Scientist: Which surface does the binder cover? Our target is the tellurite resistance protein TerB from Flavobacteriaceae, or possibly one domain of it, and we start from an 87-residue minibinder.

Target: MNTETHKILQFYQNLGKLFYAMSAIDNIVREEECKSVEELVKRHWLKLDFLDDNTKLEAEAAILETFKWLCRDKEYNAEDCYTSFVGFKRANPTFFTNEINSLILKTVGQISASFSGQNKSELILLAKLNIELKNV

Starting binder: MSEEEREKIKEIIKEALIDVYEFAVEYLKENFDPGSRFSDEEIFEIVVEVAEDLVEKLKAQGKISENTTLSDFYTNDEIKELLKKVQ

The predicted pose of the binder on its target:
Amino acid sequence: MNTETHKILQFYQNLGKLFYAMSAIDNIVREEECKSVEELVKRHWLKLDFLDDNTKLEAEAAILETFKWLCRDKEYNAEDCYTSFVGFKRANPTFFTNEINSLILKTVGQISASFSGQNKSELILLAKLNIELKNV
Amino acid sequence: MSEEEREKIKEIIKEALIDVYEFAVEYLKENFDPGSRFSDEEIFEIVVEVAEDLVEKLKAQGKISENTTLSDFYTNDEIKELLKKVQ
Repeated sequence: MNTETHKILQFYQNLGKLFYAMSAIDNIVREEECKSVEELVKRHWLKLDFLDDNTKLEAEAAILETFKWLCRDKEYNAEDCYTSFVGFKRANPTFFTNEINSLILKTVGQISASFSGQNKSELILLAKLNIELKNV
Repeated sequence: MSEEEREKIKEIIKEALIDVYEFAVEYLKENFDPGSRFSDEEIFEIVVEVAEDLVEKLKAQGKISENTTLSDFYTNDEIKELLKKVQ
């Protein structure tokens, strides 16, 4: 795996970490909730017109394998996963175009809504993410 | 830090305080009936916590010193007054 392909894989793995962070910030993530996240990922992240079909399938696999692994392993809590995502974003800002950032915010917002989000921790995380993805 | 640089940083923080407040208010409207889960004081606490995170980001970027806190730019009362004007 060359360096650029490795970074692309890390990008999708860190999206999985972010989606887990939102799902698990105040909740144990149950299997039916994992299925809801899987559907949201397919809906939003398989429609990227600039990717061929194999790349789209690899992106879906990287996001969802990371998410599912985190749900089972429980070694990392939501805050650790968010911090890891932020670290990747700050080291690799060119992946985070305005289009990608809008899609991230849409996806995370829908995860929060489907998990009966409206607790303080979820709102704080959404607000922090909004500020982090701004270009200033 | 020069006074000019301080005023630029203070303006960045002000914009973020307003942005976080507006985001929080819009999120609550879109996702549930208003006024059911968060008091005005709880929304204020969220705004402050996110602004403190922004100060840490500015430290990491080298734009302000490691000893800087949010209170060096805004007191809690100043933030509350600012957010009232946004309503």

Colleague: It covers the target's last helix, where Leu123, Ile124, Leu126, Ala127 and Ile131 form a hydrophobic strip, with Lys120, Lys128 and Lys134 around it. The binder meets it with its first two helices and the loop between them. All structures and binding changes here are computed predictions, with no lab measurement behind them. Each swap is made in the binder and compared with the reference, the best design so far.

Scientist: Would Phe38Gly bind more weakly than the starting design, or more strongly?

Colleague: Far more weakly, by prediction. In the binder's loop, Phe38 rests against target Asn119, Lys120 and Leu123. With glycine, the binder has no reliable placement. Losing the ring probably uncovers that end of the strip and loosens the loop.

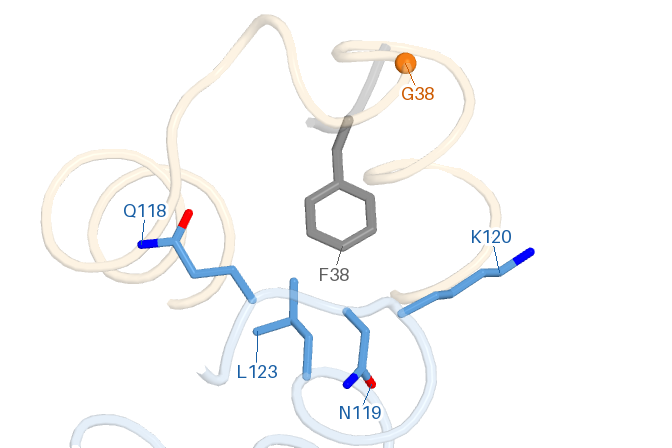
Phe38Gly laid onto the earlier pose near target Asn119, Lys120 and Leu123, with the old side chain gray, the new residue orange and the target's residues blue. The close-ups each come from a single predicted structure, whose polar contacts are dashed; the text counts only contacts that most of the models share.

Scientist: Is binding preserved with Lys57Met?

Colleague: No, predicted binding is reduced. Lys57, in the binder's second helix, sits near the like charge of target Lys89. Methionine removes that pairing and leans on target Arg90. That sounds helpful, so these contacts don't explain the decline.

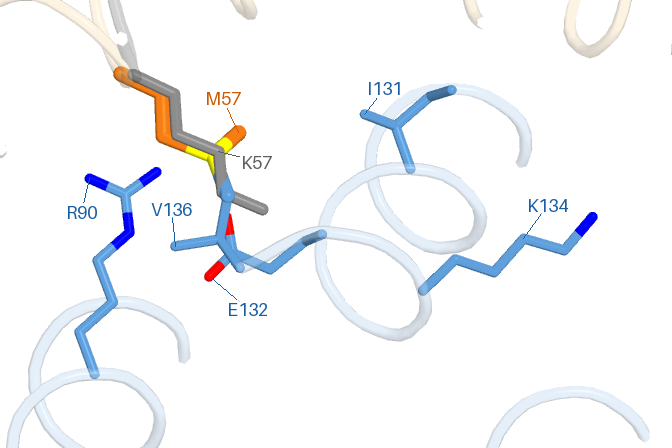
Lys57Met with target Arg90, Ile131, Glu132 and Lys134.

Scientist: Which way does binding move with Asp19Glu plus Lys63Arg?

Colleague: Upward in the prediction, and this becomes the reference. In the first helix, Glu19 keeps aspartate's salt bridge to target Lys134, and its longer side chain also lies against that lysine. Loop residue 63, previously without a lasting contact, now grazes target Val136. Binder Ile12 also meets Val136, and binder Lys57 meets target Glu132. Extra reach may help, but neither swap can take the credit alone.

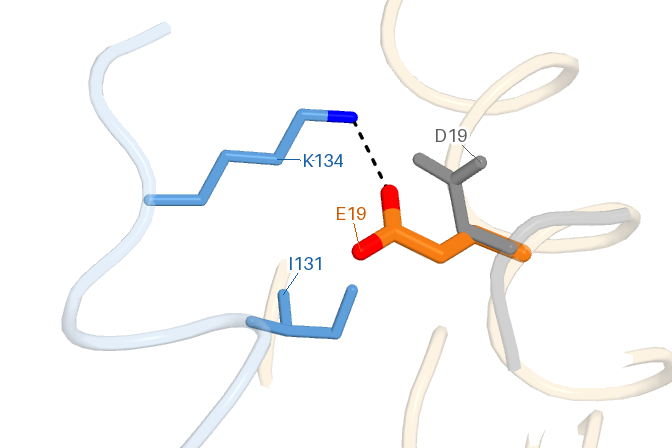
Asp19Glu with target Ile131 and Lys134.

Scientist: If I leave Tyr27His with Glu49Tyr out of the panel, do I miss a better binder?

Colleague: No, predicted binding declines sharply. Tyr27, in the first helix, covers target Leu123 and Leu126. Glu49, in the second, lies against target Ile124 and forms a salt bridge with Lys128. The changed binder finds no convincing position. A smaller, more polar ring at 27 or a bulky one at 49 could be responsible.

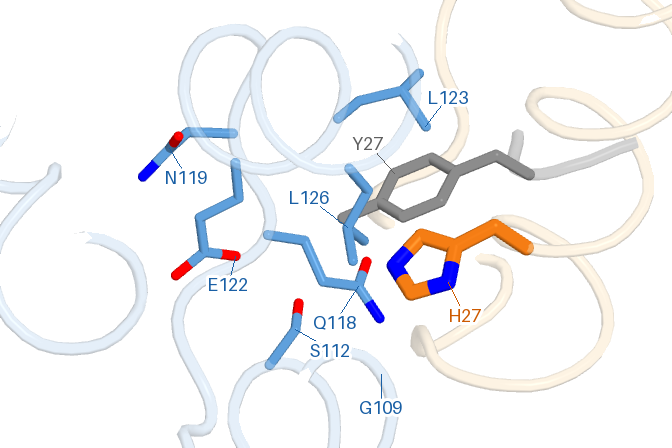
Tyr27His with target Glu122, Leu123 and Leu126.

Scientist: Ser36Asn would impair recognition of the target. True?

Colleague: Not true; predicted recognition stays about steady. Neither residue keeps a target contact from this loop position, so exchanging small polar side chains plausibly matters little. The reference stays.

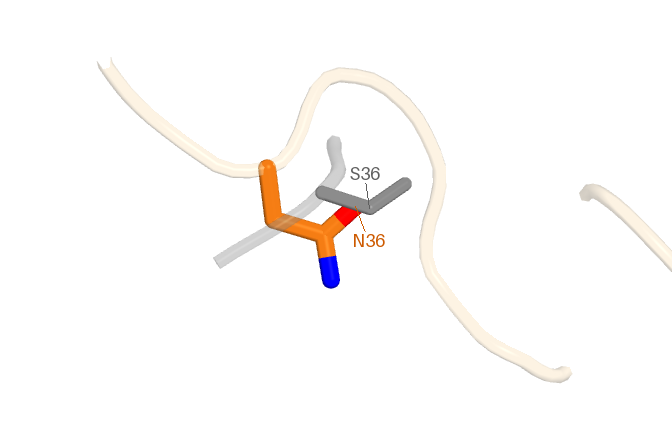
Ser36Asn, with no target residue close enough to draw.

Scientist: If Tyr27Asp with Phe32Ile were built, would it beat the reference?

Colleague: Probably not; it is predicted to fall far short. Asp27 still touches target Leu123 but loses tyrosine's hold on Leu126. In the loop, Ile32 gives up the contact Phe32 makes with target Gln118. A charge beside leucines is likely a poor fit, though both rings go at once and either loss could matter.

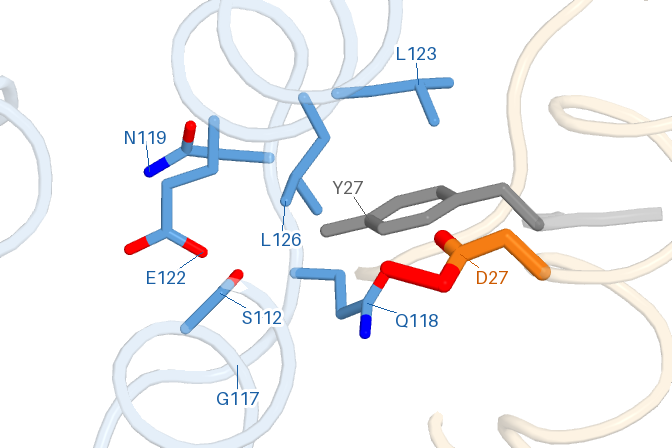
Tyr27Asp with target Gln118, Glu122, Leu123 and Leu126.

Scientist: Would Val50Ala bind more weakly or more strongly?

Colleague: More weakly, the prediction says. From the second helix, Val50 touches target Ala127, Lys128 and Ile131, while alanine reaches only Ala127. Binder Leu28 and Glu45 gain contacts with target Leu123 and Lys120 respectively, but binder Lys57 leaves target Glu132. Alanine probably underfills the middle of the interface.

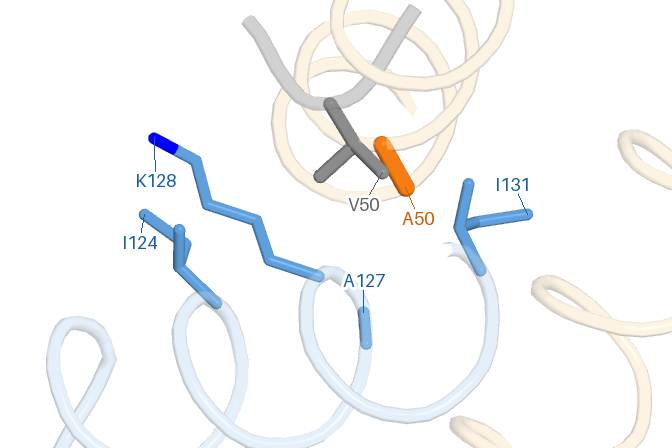
Val50Ala with target Ala127, Lys128 and Ile131.

Scientist: Does binding hold up with Phe23Asn and Phe38Tyr?

Colleague: No, modelled binding is reduced. Phe23, in the first helix, covers target Leu123, Leu126 and Ala127, and asparagine keeps none of that. Tyr38 stays against target Lys120 and adds hydrogen bonds to the backbone of Asn119 and Lys120, but leaves Leu123. Lost hydrophobic cover may outweigh the new bonds, although this pair cannot tell us how Tyr38 would fare alone.

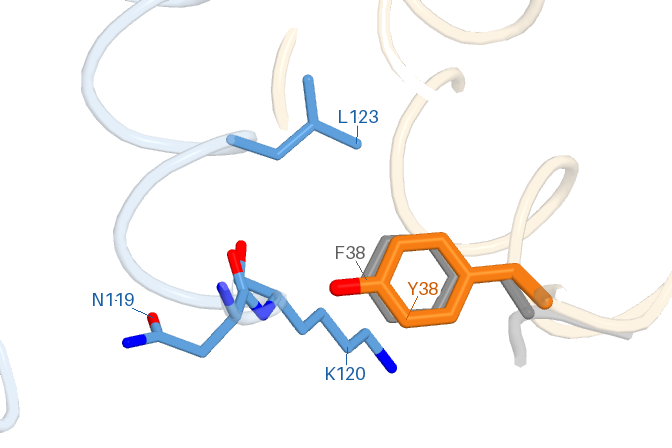
Phe38Tyr with target Asn119, Lys120 and Leu123.

Scientist: What direction do Glu56Gln, Leu58Trp and Ala60Gln take together?

Colleague: Downward: predicted binding deteriorates. All are in the second helix, at the rim of the interface. Gln56 loses glutamate's faint contact with target Arg90, while Trp58 and Gln60 only skim target Val136 and Arg90, as their predecessors do. Elsewhere, binder Phe23 and Leu54 gain contacts, but Ile12 leaves Val136, and Lys57 loses a hydrogen bond to target Ile131's backbone and nears Arg90's like charge. The added bulk may shift the fit without adding much grip.

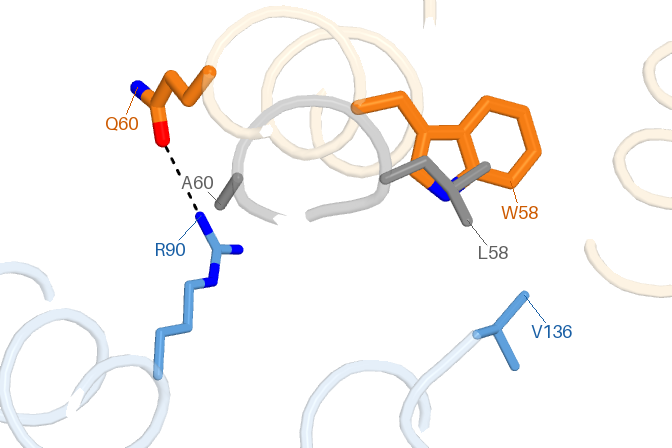
Leu58Trp and Ala60Gln with target Arg90 and Val136.

Scientist: Would skipping Arg37Gly with Thr69Lys and Lys80Arg mean missing a better binder?

Colleague: Yes, it is predicted to bind better and becomes the reference, keeping Glu19 and Arg63. Positions 37 and 69 are in loops and 80 is in the third helix. None holds a target contact before or after, so contacts don't explain the gain.

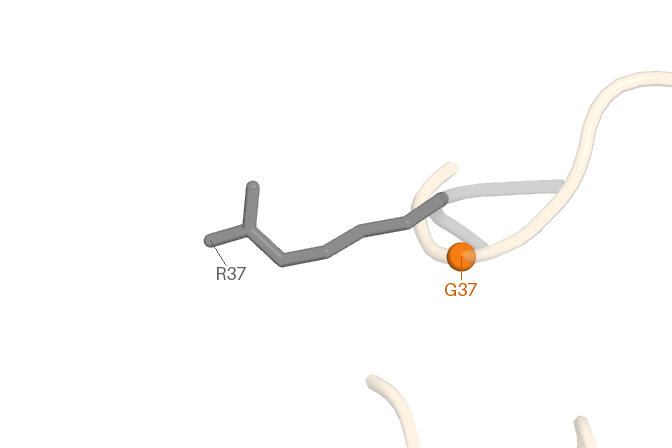
Arg37Gly, with no target residue within drawing range.

Scientist: Glu19Asp with Glu26Lys would impair recognition. True?

Colleague: True, in the prediction. Asp19 retains the salt bridge to target Lys134, and position 26, also in the first helix, stays clear of the target either way. The contacts leave this unexplained. A preference for glutamate would fit the earlier gain, but position 19 changes alongside another swap both times.

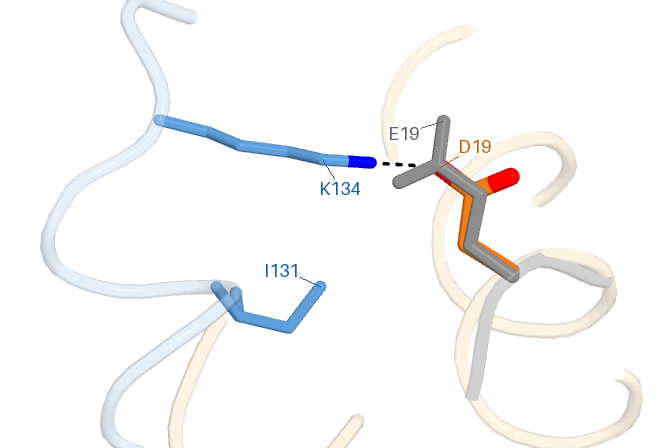
Glu19Asp with target Ile131 and Lys134.

Scientist: Would a design with Glu19Ala, Phe38Asp and Leu54Val beat the reference?

Colleague: Probably not; predicted binding is far poorer, and no dependable complex emerges. Alanine cannot form the salt bridge to target Lys134, aspartate replaces the ring on target Leu123 with a charge, and valine shortens the second-helix side chain touching target Ile131. The glycine result suggests losing Phe38 could suffice, but the others may contribute.

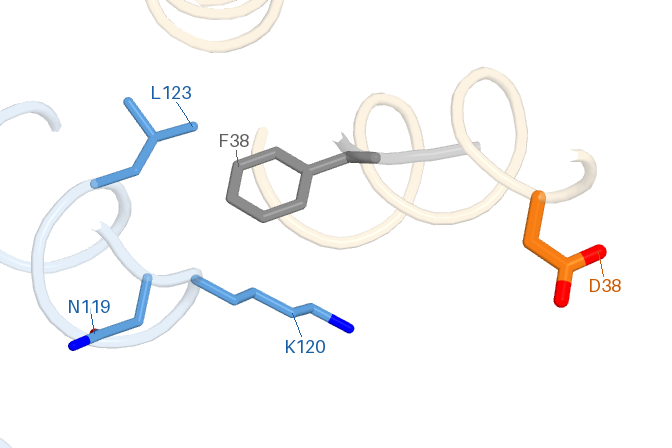
Phe38Asp laid onto the earlier pose near target Asn119, Lys120 and Leu123.

Scientist: Would Asp53Tyr bind more weakly or more strongly?

Colleague: More strongly, by prediction, so it joins the reference. Asp53, in the second helix, touches target Lys128 but sits near the like charge of Glu132. Tyrosine lies against target Tyr82, Lys128, Ile131 and Glu132, and hydrogen bonds to Tyr82 and Glu132. Binder Lys57 also gains target Arg90, while Val50 gives up Ile131. The gain probably comes from replacing a repulsion with a ring that both fills space and pairs with polar neighbours.

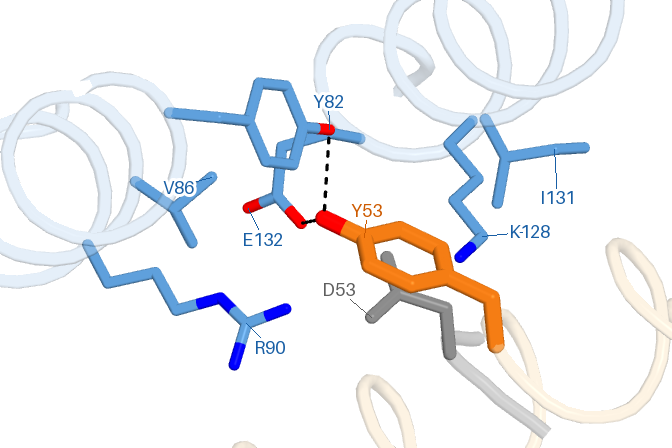
Asp53Tyr with target Tyr82, Lys128, Ile131 and Glu132.

Scientist: Is binding preserved with Lys57Arg?

Colleague: No, predicted binding falls. In this reference, Lys57 hydrogen bonds to the backbone of target Ile131, Glu132 and Lys134. Arginine still touches target Arg90 and Glu132 but loses those bonds, and its charge sits near Arg90 as well as Lys89. Binder Tyr53 and Arg63 lose contacts too. Lysine's compact charged tip may suit this backbone site in a way that neither arginine nor methionine does.

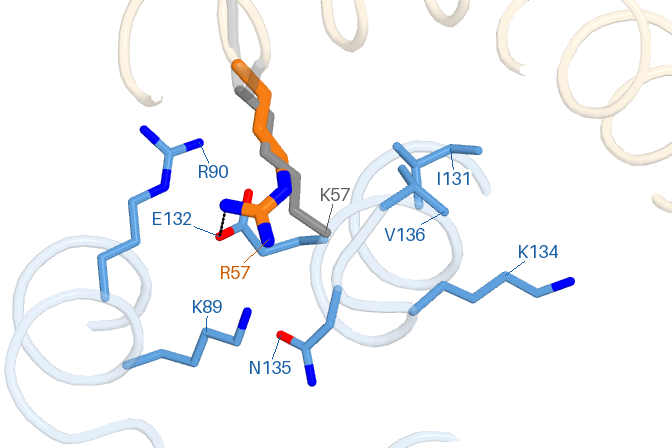
Lys57Arg with target Lys89, Arg90, Ile131, Glu132 and Lys134.

Scientist: Which way does Tyr27Phe move binding?

Colleague: Neither way appreciably in the prediction, so Tyr27 stays. Phenylalanine loses the hydrogen bond to target Glu122, keeps Leu123 and Leu126 covered, and adds contact with Gln118. The large ring seems to matter more than its hydroxyl, which also fits the poor designs carrying histidine or aspartate here.

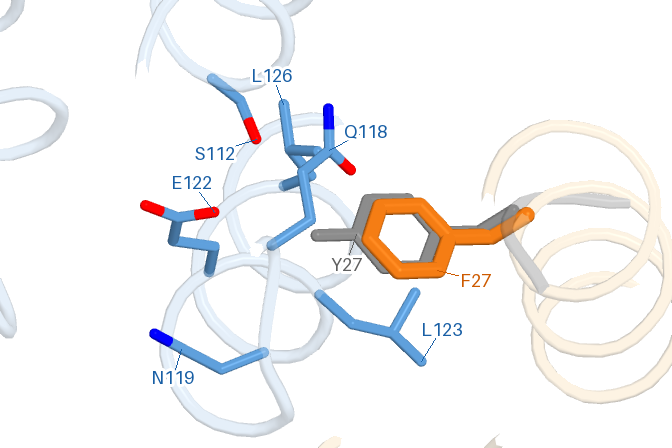
Tyr27Phe with target Gln118, Glu122, Leu123 and Leu126.

Scientist: If I drop Glu49Ile with Arg63Ser, do I miss a better binder?

Colleague: No, it is expected to bind about the same, and the reference stands. Ile49 keeps contact with target Ile124 but loses the salt bridge to Lys128. Ser63 loses arginine's hydrogen bond to the backbone of target Val136, and binder Gln61 makes one instead. These polar links look replaceable, though the swaps could be offsetting each other.

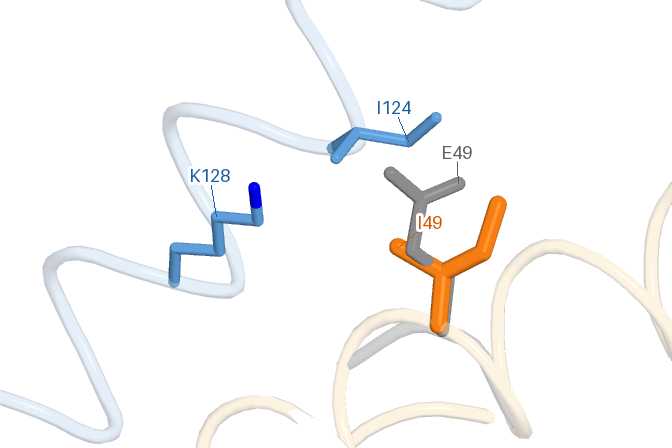
Glu49Ile with target Ile124 and Lys128.

Scientist: Tyr53Phe would impair recognition. True?

Colleague: True, and the predicted loss is large. Phenylalanine touches the same target residues, but the hydrogen bonds to Tyr82 and Glu132 vanish, and binder Lys57 leaves target Arg90. Only the hydroxyl is removed, so it appears crucial here, unlike at position 27.

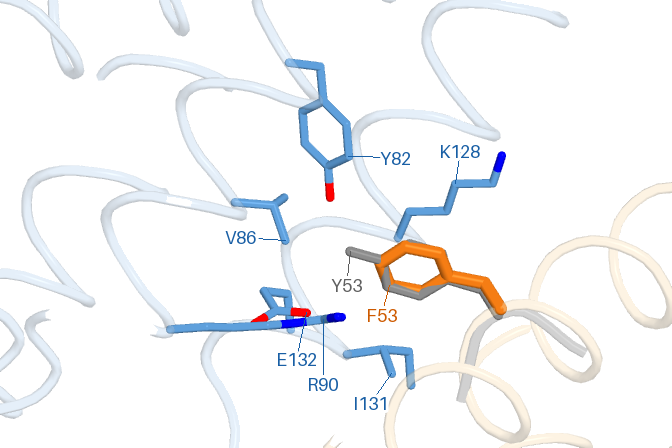
Tyr53Phe with target Tyr82, Lys128, Ile131 and Glu132.

Scientist: So which design comes out best?

Colleague: The one carrying Asp19Glu, Arg37Gly, Asp53Tyr, Lys63Arg, Thr69Lys and Lys80Arg. It is predicted to bind far better than the start, with a confidently modelled interface.

Final binder: MSEEEREKIKEIIKEALIEVYEFAVEYLKENFDPGSGFSDEEIFEIVVEVAEYLVEKLKAQGRISENTKLSDFYTNDEIRELLKKVQ

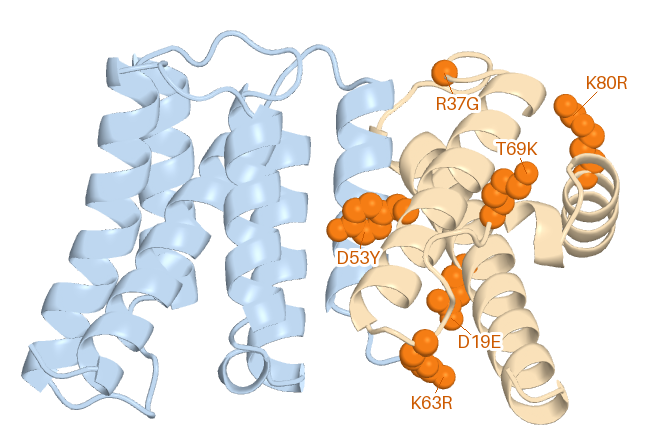
The final complex, with the target pale blue, the binder pale orange and side chains that differ from the start as orange spheres.

Scientist: What does this target want from a binder?

Colleague: The predictions favor hydrophobic cover along the strip from target Leu123 to Ile131. On the binder, that means Phe38, a tyrosine or phenylalanine at 27, and valine over alanine at 50. Phe23 and Leu54 also line the strip, though neither is changed alone.

At the polar edge, they favor binder Tyr53, with its hydroxyl bonding to target Tyr82 and Glu132, and binder Lys57 against the target's backbone. Binder Glu19 opposite target Lys134 is worth keeping, on less direct evidence, while binder positions 36, 49 and 63 seem to allow some change.

They argue against shrinking the side chains that cover the strip or making them charged, against replacing Lys57 with methionine or arginine, and against either an acid or a ring without its hydroxyl at binder position 53.